# Shaping a nanobody against a HicB-like antitoxin

The target is a HicB-like antitoxin domain protein, from a family found in toxin-antitoxin systems. The site combines a helix, which carries both hydrophobic and charged side chains, with neighbouring strands and an acidic loop.

Target sequence: MRLVITMYPDDEDGGWVVECPAIPGCISEGDTKEEALENIQEAIVLCLDVRRAKGMPLIVETYEIEVAA

Starting nanobody: EVQLVESGGGLVQPGGSLTLSCAASGFISSDALMAWYRQAPGKKRELVAGIIDEGNISYMDSVKGRFTISRDNAKNSVYLQMNSLRAEDTAVYYCATLGSYPYSSRYPVNRALWGQGTLVTVSS

Modelled complex:
Amino acid sequence: MRLVITMYPDDEDGGWVVECPAIPGCISEGDTKEEALENIQEAIVLCLDVRRAKGMPLIVETYEIEVAA
Amino acid sequence: EVQLVESGGGLVQPGGSLTLSCAASGFISSDALMAWYRQAPGKKRELVAGIIDEGNISYMDSVKGRFTISRDNAKNSVYLQMNSLRAEDTAVYYCATLGSYPYSSRYPVNRALWGQGTLVTVSS
């Protein structure tokens, strides 16, 4: 399974915050980009298992939209 | 920091039974997922069973009807009752949970927490 993640620096504490938009609430962090990527991969696995246990769809739908910017 | 310790692994004959235990050494929310994974030599780690509470349980297909996951929040523990064991059940079994903690005043973050594993060998 391939999933898109977003990553951004944490201005207050340093390090990196990572999120998986297709799985609401699946957020992790790391002191380096590499650590954050590793942590979100493991968090995703268990977040999917939470959704399985609850009988929910594994991921939500994601869409691309065009905006005037 | 929460630590997970598995026990109960060992050598058992085909058709036998074992009970795996996982004790947590810190707070785990009563609505947090606790799960058993396993990894056989040369294979990827795979989900065996997961539990949030009695109404929210999942099993991989090959263990349904043979394995039962249960949770005792008072003892901070999760269990895997394994019956009708087969050679293909031979693996290191890991307890796991999804830790959720405040990262800052803004939002909680998640990290996977893994135990050290307990070896189950099913052989005649």
């Amino acid at each position: 399974m391939r999933l898109v993640i977003t990553m951004y620096p944490d201005d207050e504490d340093g390090g990196w915050v990572v999120e998986c938009p297709a799985i609401p609430g699946c957020i992790s962090e790391g002191d380096t980009k590499e650590e954050a990527l590793e942590n979100i991969q493991e968090a995703i696995v268990l977040c999917l298992d939470v959704r399985r246990a609850k009988g929910m769809p594994l991921i939500v739908e994601t869409y691309e939209i065009e905006v005037a910017a | 920091e929460v630590q997970l310790v598995e026990s109960g692994g060992g050598l058992v004959q085909p058709g036998g039974s074992l009970t795996l235990s996982c004790a947590a050494s810190g707070f785990i929310s009563s609505d947090a997922l606790m799960a058993w994974y396993r990894q056989a030599p040369g294979k990827k780690r795979e989900l065996v069973a997961g539990i949030i509470d009695e109404g929210n349980i999942s099993y991989m297909d090959s263990v349904k009807g043979r394995f039962t996951i249960s949770r005792d929040n008072a003892k901070n523990s999760v269990y895997l009752q394994m019956n009708s064991l087969r050679a293909e059940d031979t693996a290191v079994y890991y307890c796991a949970t999804l830790g959720s903690y405040p990262y800052s005043s803004r939002y909680p973050v998640n990290r996977a927490l893994w135990g050290q594993g307990t070896l189950v060998t099913v052989s005649s």

Numbering is sequential along each chain, with no antibody scheme, and residues belong to the nanobody unless marked as the target's. Structures and binding effects alike are computed, so treat them as plausible estimates rather than measurements. Each design is made from the best one so far, called the template.

## Along the target helix

The first mutation is T97V, at the base of CDR3, where threonine only grazes target L46. The variant is predicted to be a much weaker binder than the template. It has no reliable bound pose, so contacts cannot explain the loss. Valine is about the same size but lacks the hydroxyl, which may help support the loop.

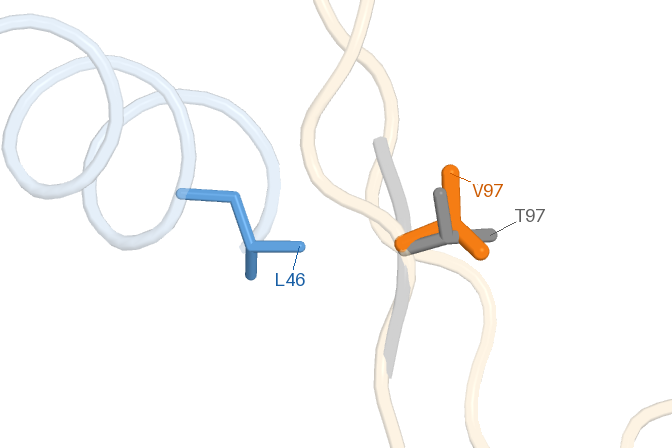
T97V laid onto the template's pose near target L46, with the old side chain gray, the new one orange and the target blue. These views use one predicted model apiece and draw its polar contacts as dashes; some don't hold up in repeat predictions, and the text doesn't count them.

S58I changes a CDR2 serine that rests against target R52. It makes predicted binding stronger and joins the template. Isoleucine keeps that contact and adds target A53, while I52 loses target V50 and A53. The larger nonpolar side chain probably covers the alanine and the arginine's hydrocarbon stem better.

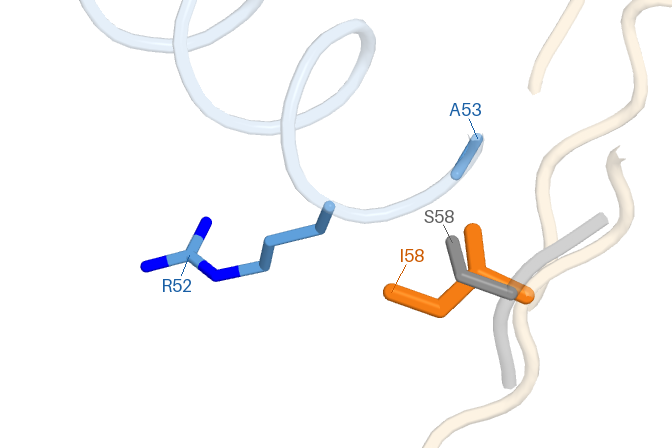
S58I beside target R52 and A53.

## The strand edge

N110L alters a CDR3 residue whose backbone hydrogen-bonds to target I27 and S28, and whose side chain bonds to the backbone of target G25 and I27. Predicted affinity improves, and leucine is carried forward. The side-chain bonds disappear while the main-chain bonds survive. The contacts alone don't explain the gain, but leucine may suit the largely nonpolar surroundings near target I27, A43 and C47.

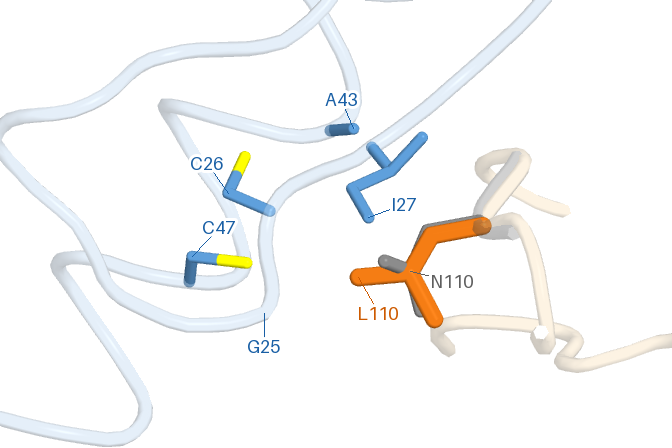
N110L among target G25, C26, I27, A43 and C47.

Next door, V109Q replaces a valine lying across target I27, S28 and E29. This design is expected to bind far more weakly than the template. Glutamine keeps only target E29, and Y103 loses target V17. A flexible polar side chain is probably a poor substitute for a compact, branched one that favors strand geometry.

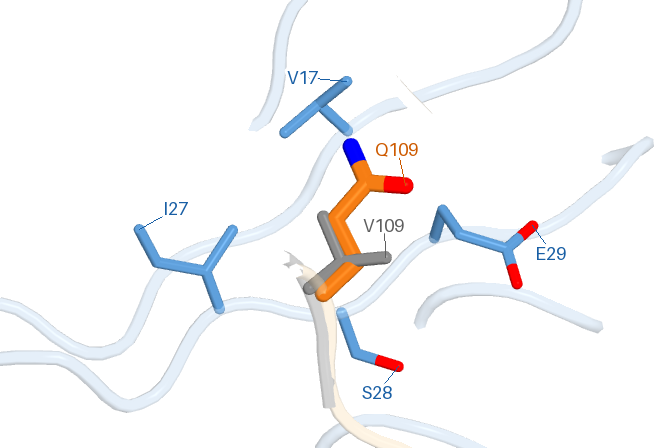
V109Q with target V17, I27, S28 and E29.

L110Y puts an aromatic ring on the residue whose backbone pairs with target I27 and S28. It makes modelled binding much weaker. Those backbone bonds persist, so they don't account for the drop. A reasonable inference is that the space accommodates asparagine or leucine but is too tight for tyrosine.

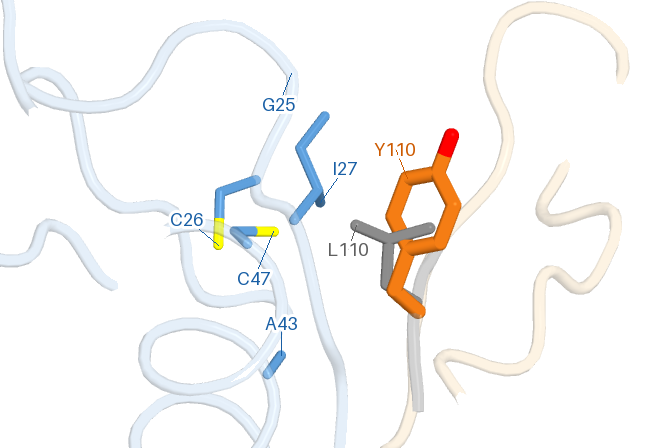
L110Y among target G25, C26, I27, A43 and C47.

## The helix face and its flanks

In CDR1, L33F enlarges a leucine that sits on target D49 and V50. The mutation improves computed affinity and enters the template. Phenylalanine touches the same pair, and A112 gains contact with target L46. The broad ring may fill the space against the helix more completely.

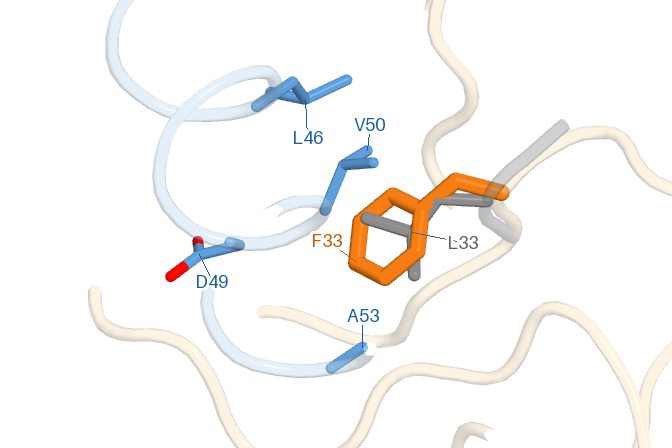
L33F facing target L46, D49, V50 and A53.

The next design combines I57L, L110Q and A112R. In the template, I57 in CDR2 brushes target A53, L110 pairs with the target strand, and A112 in CDR3 nestles against target E42 and L46. The variant is predicted to be by far the weaker binder. It cannot be placed confidently on the target. Added polarity at 110 or bulk at 112 could be responsible, but this design cannot separate the mutations.

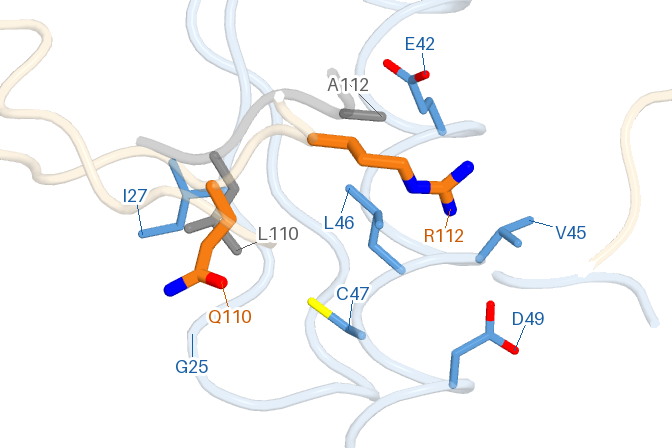
L110Q and A112R with target G25, I27, E42, V45, L46, C47 and D49.

I52V trims a CDR2 side chain that touches target K54. Predicted binding is essentially no different, so isoleucine stays. Valine still reaches the lysine, suggesting that the extra carbon contributes little.

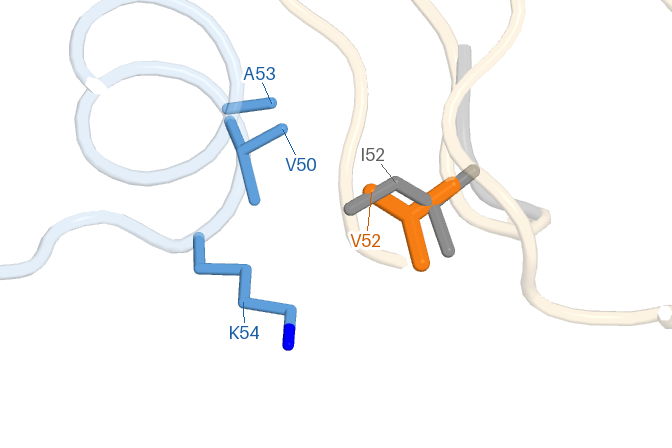
I52V near target V50, A53 and K54.

Y107M replaces a CDR3 tyrosine that hydrogen-bonds to target Y8 and leans on target I27. It leaves expected affinity about as is, and the template keeps tyrosine. Methionine preserves the packing without the hydrogen bond, which therefore seems dispensable.

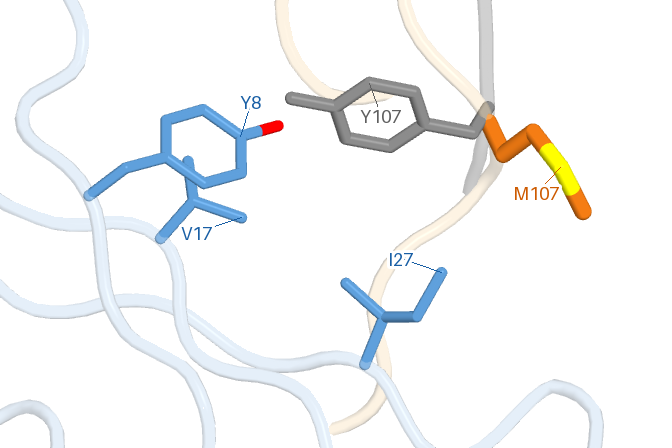
Y107M with target Y8, V17 and I27.

I57H introduces a polar ring where isoleucine skims target A53. The variant is modelled as neither stronger nor weaker and is not kept. Histidine makes the same marginal contact, probably too slight for its chemistry to matter.

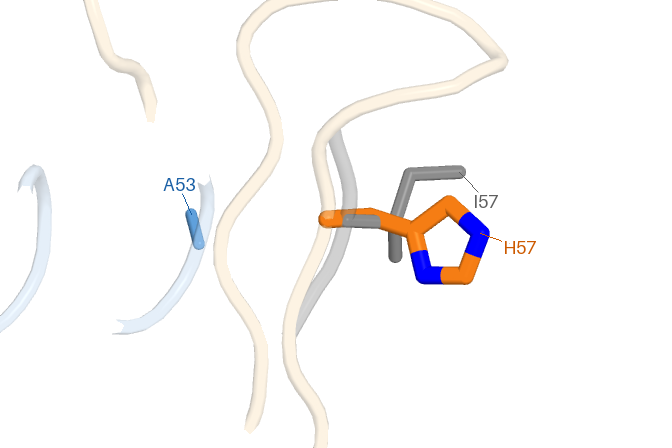
I57H beside target A53.

N56M changes the adjacent CDR2 asparagine, which rests on target K54. It makes no real difference to predicted binding, and the template stands. Methionine touches both target A53 and K54, Y101 gains a hydrogen bond to target E29, and V109 loses target S28. These shifts may be minor, or may offset one another.

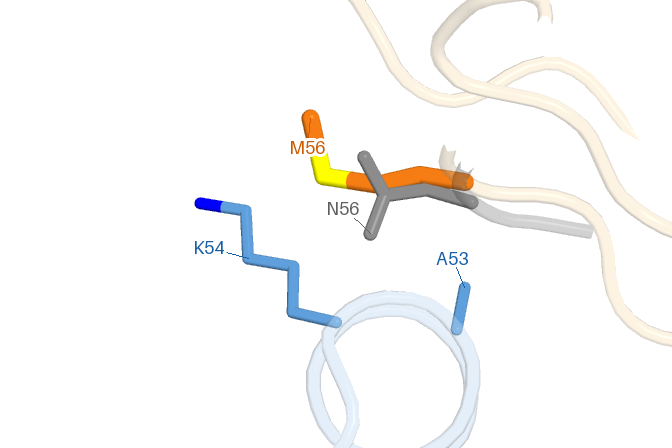
N56M beside target A53 and K54.

I57M puts a flexible side chain in place of the isoleucine at the fringe of target A53. Computed affinity stays about level, so isoleucine remains. Methionine also scarcely meets the alanine, consistent with a position outside the main interface.

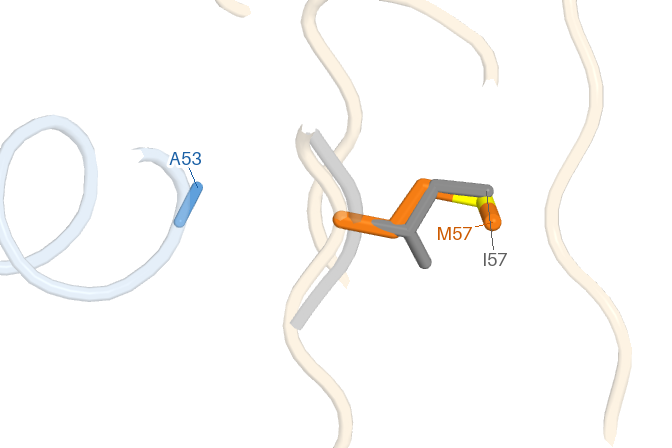
I57M beside target A53.

## Where CDR2 and CDR3 meet the target

V109I adds a carbon to the valine spanning target I27, S28 and E29. The variant is predicted to bind about as well as the template, which keeps valine. Isoleucine retains all of these contacts. Set against glutamine, this suggests that the position wants a nonpolar, beta-branched side chain.

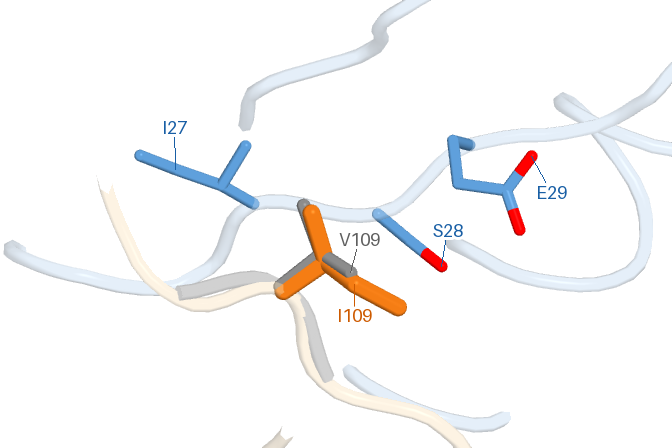
V109I across target I27, S28 and E29.

I52Y, N56L and I58V together remodel CDR2, where I52 and N56 touch target K54 and I58 touches target R52 and A53. They make predicted binding much weaker. Y52 now meets target V50 and A53, L56 meets target A53 and K54, and V58 keeps only target A53. Framework L47 also loses target D49. The tyrosine might push the helix away, or valine might be too short, but neither is tested alone.

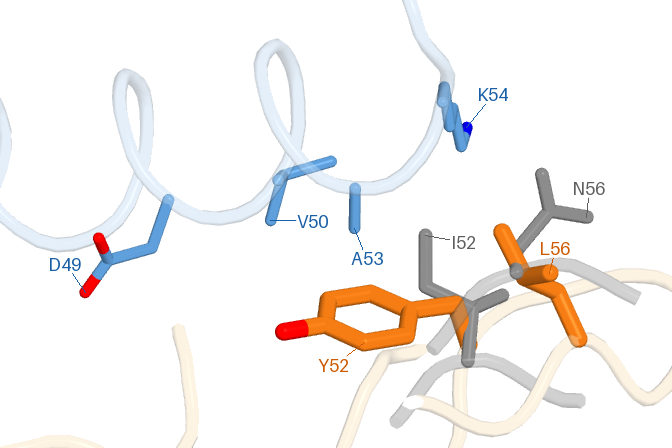
I52Y and N56L with target D49, V50, A53 and K54.

A112R by itself replaces the alanine against target E42 and L46. It sharply weakens expected affinity, and no trustworthy pose emerges. Although arginine could in principle pair with the glutamate, there is probably no room for it. This mutation alone could account for the loss in the earlier combination, though it does not clear I57L or L110Q.

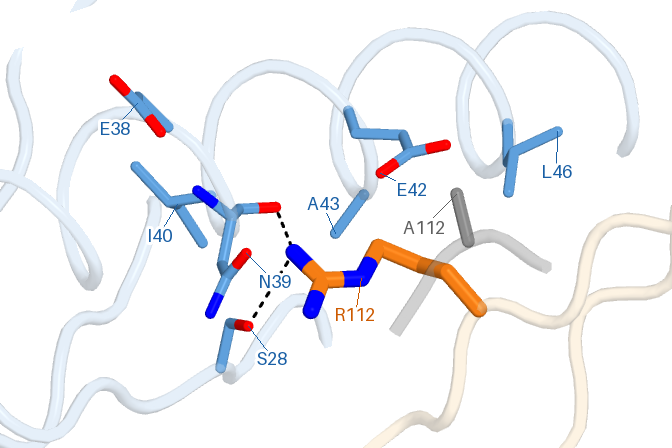
A112R with target S28, E38, N39, I40, E42, A43 and L46.

Y107W enlarges the ring that bonds to target Y8 and contacts target I27. The variant comes out neither stronger nor weaker in the prediction, and tyrosine stays. Like methionine, tryptophan keeps the packing and drops the hydrogen bond, so several large side chains apparently serve here.

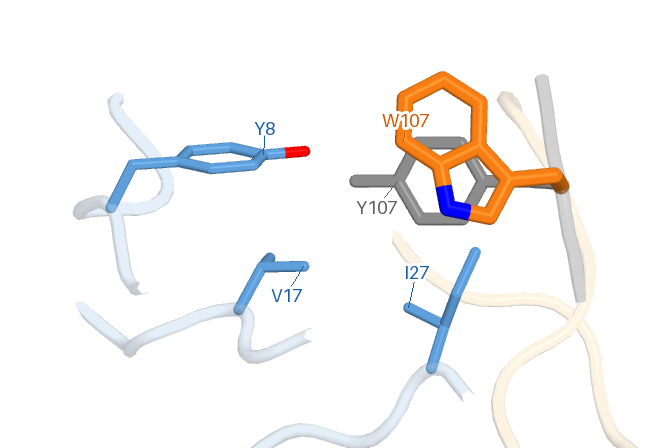
Y107W with target Y8, V17 and I27.

G55D in CDR2 comes together with G99Y and P108N in CDR3. Neither glycine has a steady target contact, and the proline only brushes target I27. The combination improves predicted affinity and becomes the template. D55 and Y99 still make no steady contact, and N108 remains marginal.

The contact changes lie elsewhere in CDR3. Y101 hydrogen-bonds to target E29, S104 touches target E12, and the S105 backbone bonds to that same glutamate. Meanwhile, Y103 loses its hydrogen bond to target D10, and Y107 leaves target I27. Replacing glycine and proline changes which backbone shapes are accessible, so the loop may settle differently, but no single mutation can take the credit.

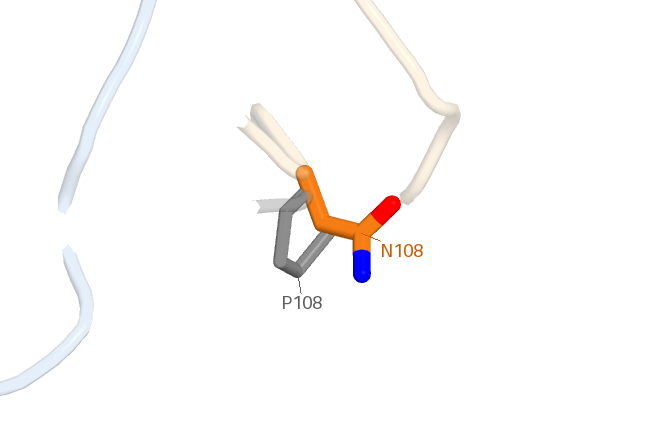
P108N, with no target residue close enough to be drawn.

## The whole interface

The best design overall carries L33F, G55D, S58I, G99Y, P108N and N110L. It is predicted to bind far better than the starting nanobody, with a confidently modelled interface.

Final sequence: EVQLVESGGGLVQPGGSLTLSCAASGFISSDAFMAWYRQAPGKKRELVAGIIDEDNIIYMDSVKGRFTISRDNAKNSVYLQMNSLRAEDTAVYYCATLYSYPYSSRYNVLRALWGQGTLVTVSS

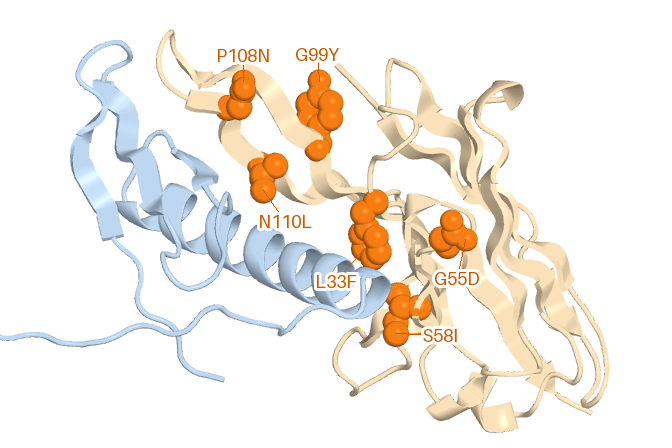
The final complex, with the target pale blue, the nanobody pale orange and side chains that differ from the start as orange spheres.

Along the target helix, the predictions favor nonpolar coverage: F33 on target D49 and V50, I58 on target R52 and A53, and a small alanine at 112. L98 adds packing, while framework Y37 and W114 hydrogen-bond to target D49 and E42 respectively, though these three are never varied.

At the strand edge, they favor valine or isoleucine at 109 and leucine at 110, with its backbone pairing intact. Nearby acidic residues find partners in CDR3: R111 forms salt bridges with target E29 and E35, R106 pairs with target D11, and S105 hydrogen-bonds to target E12. Those roles are read from the modelled structure alone, and D55, Y99 and N108 are supported only as a set.

Positions 56, 57 and 107 tolerate the single substitutions tried, and 52 accepts valine, all without predicted gain. The predictions argue against valine at 97, glutamine at 109, tyrosine at 110, arginine at 112, and the combination of I52Y, N56L and I58V.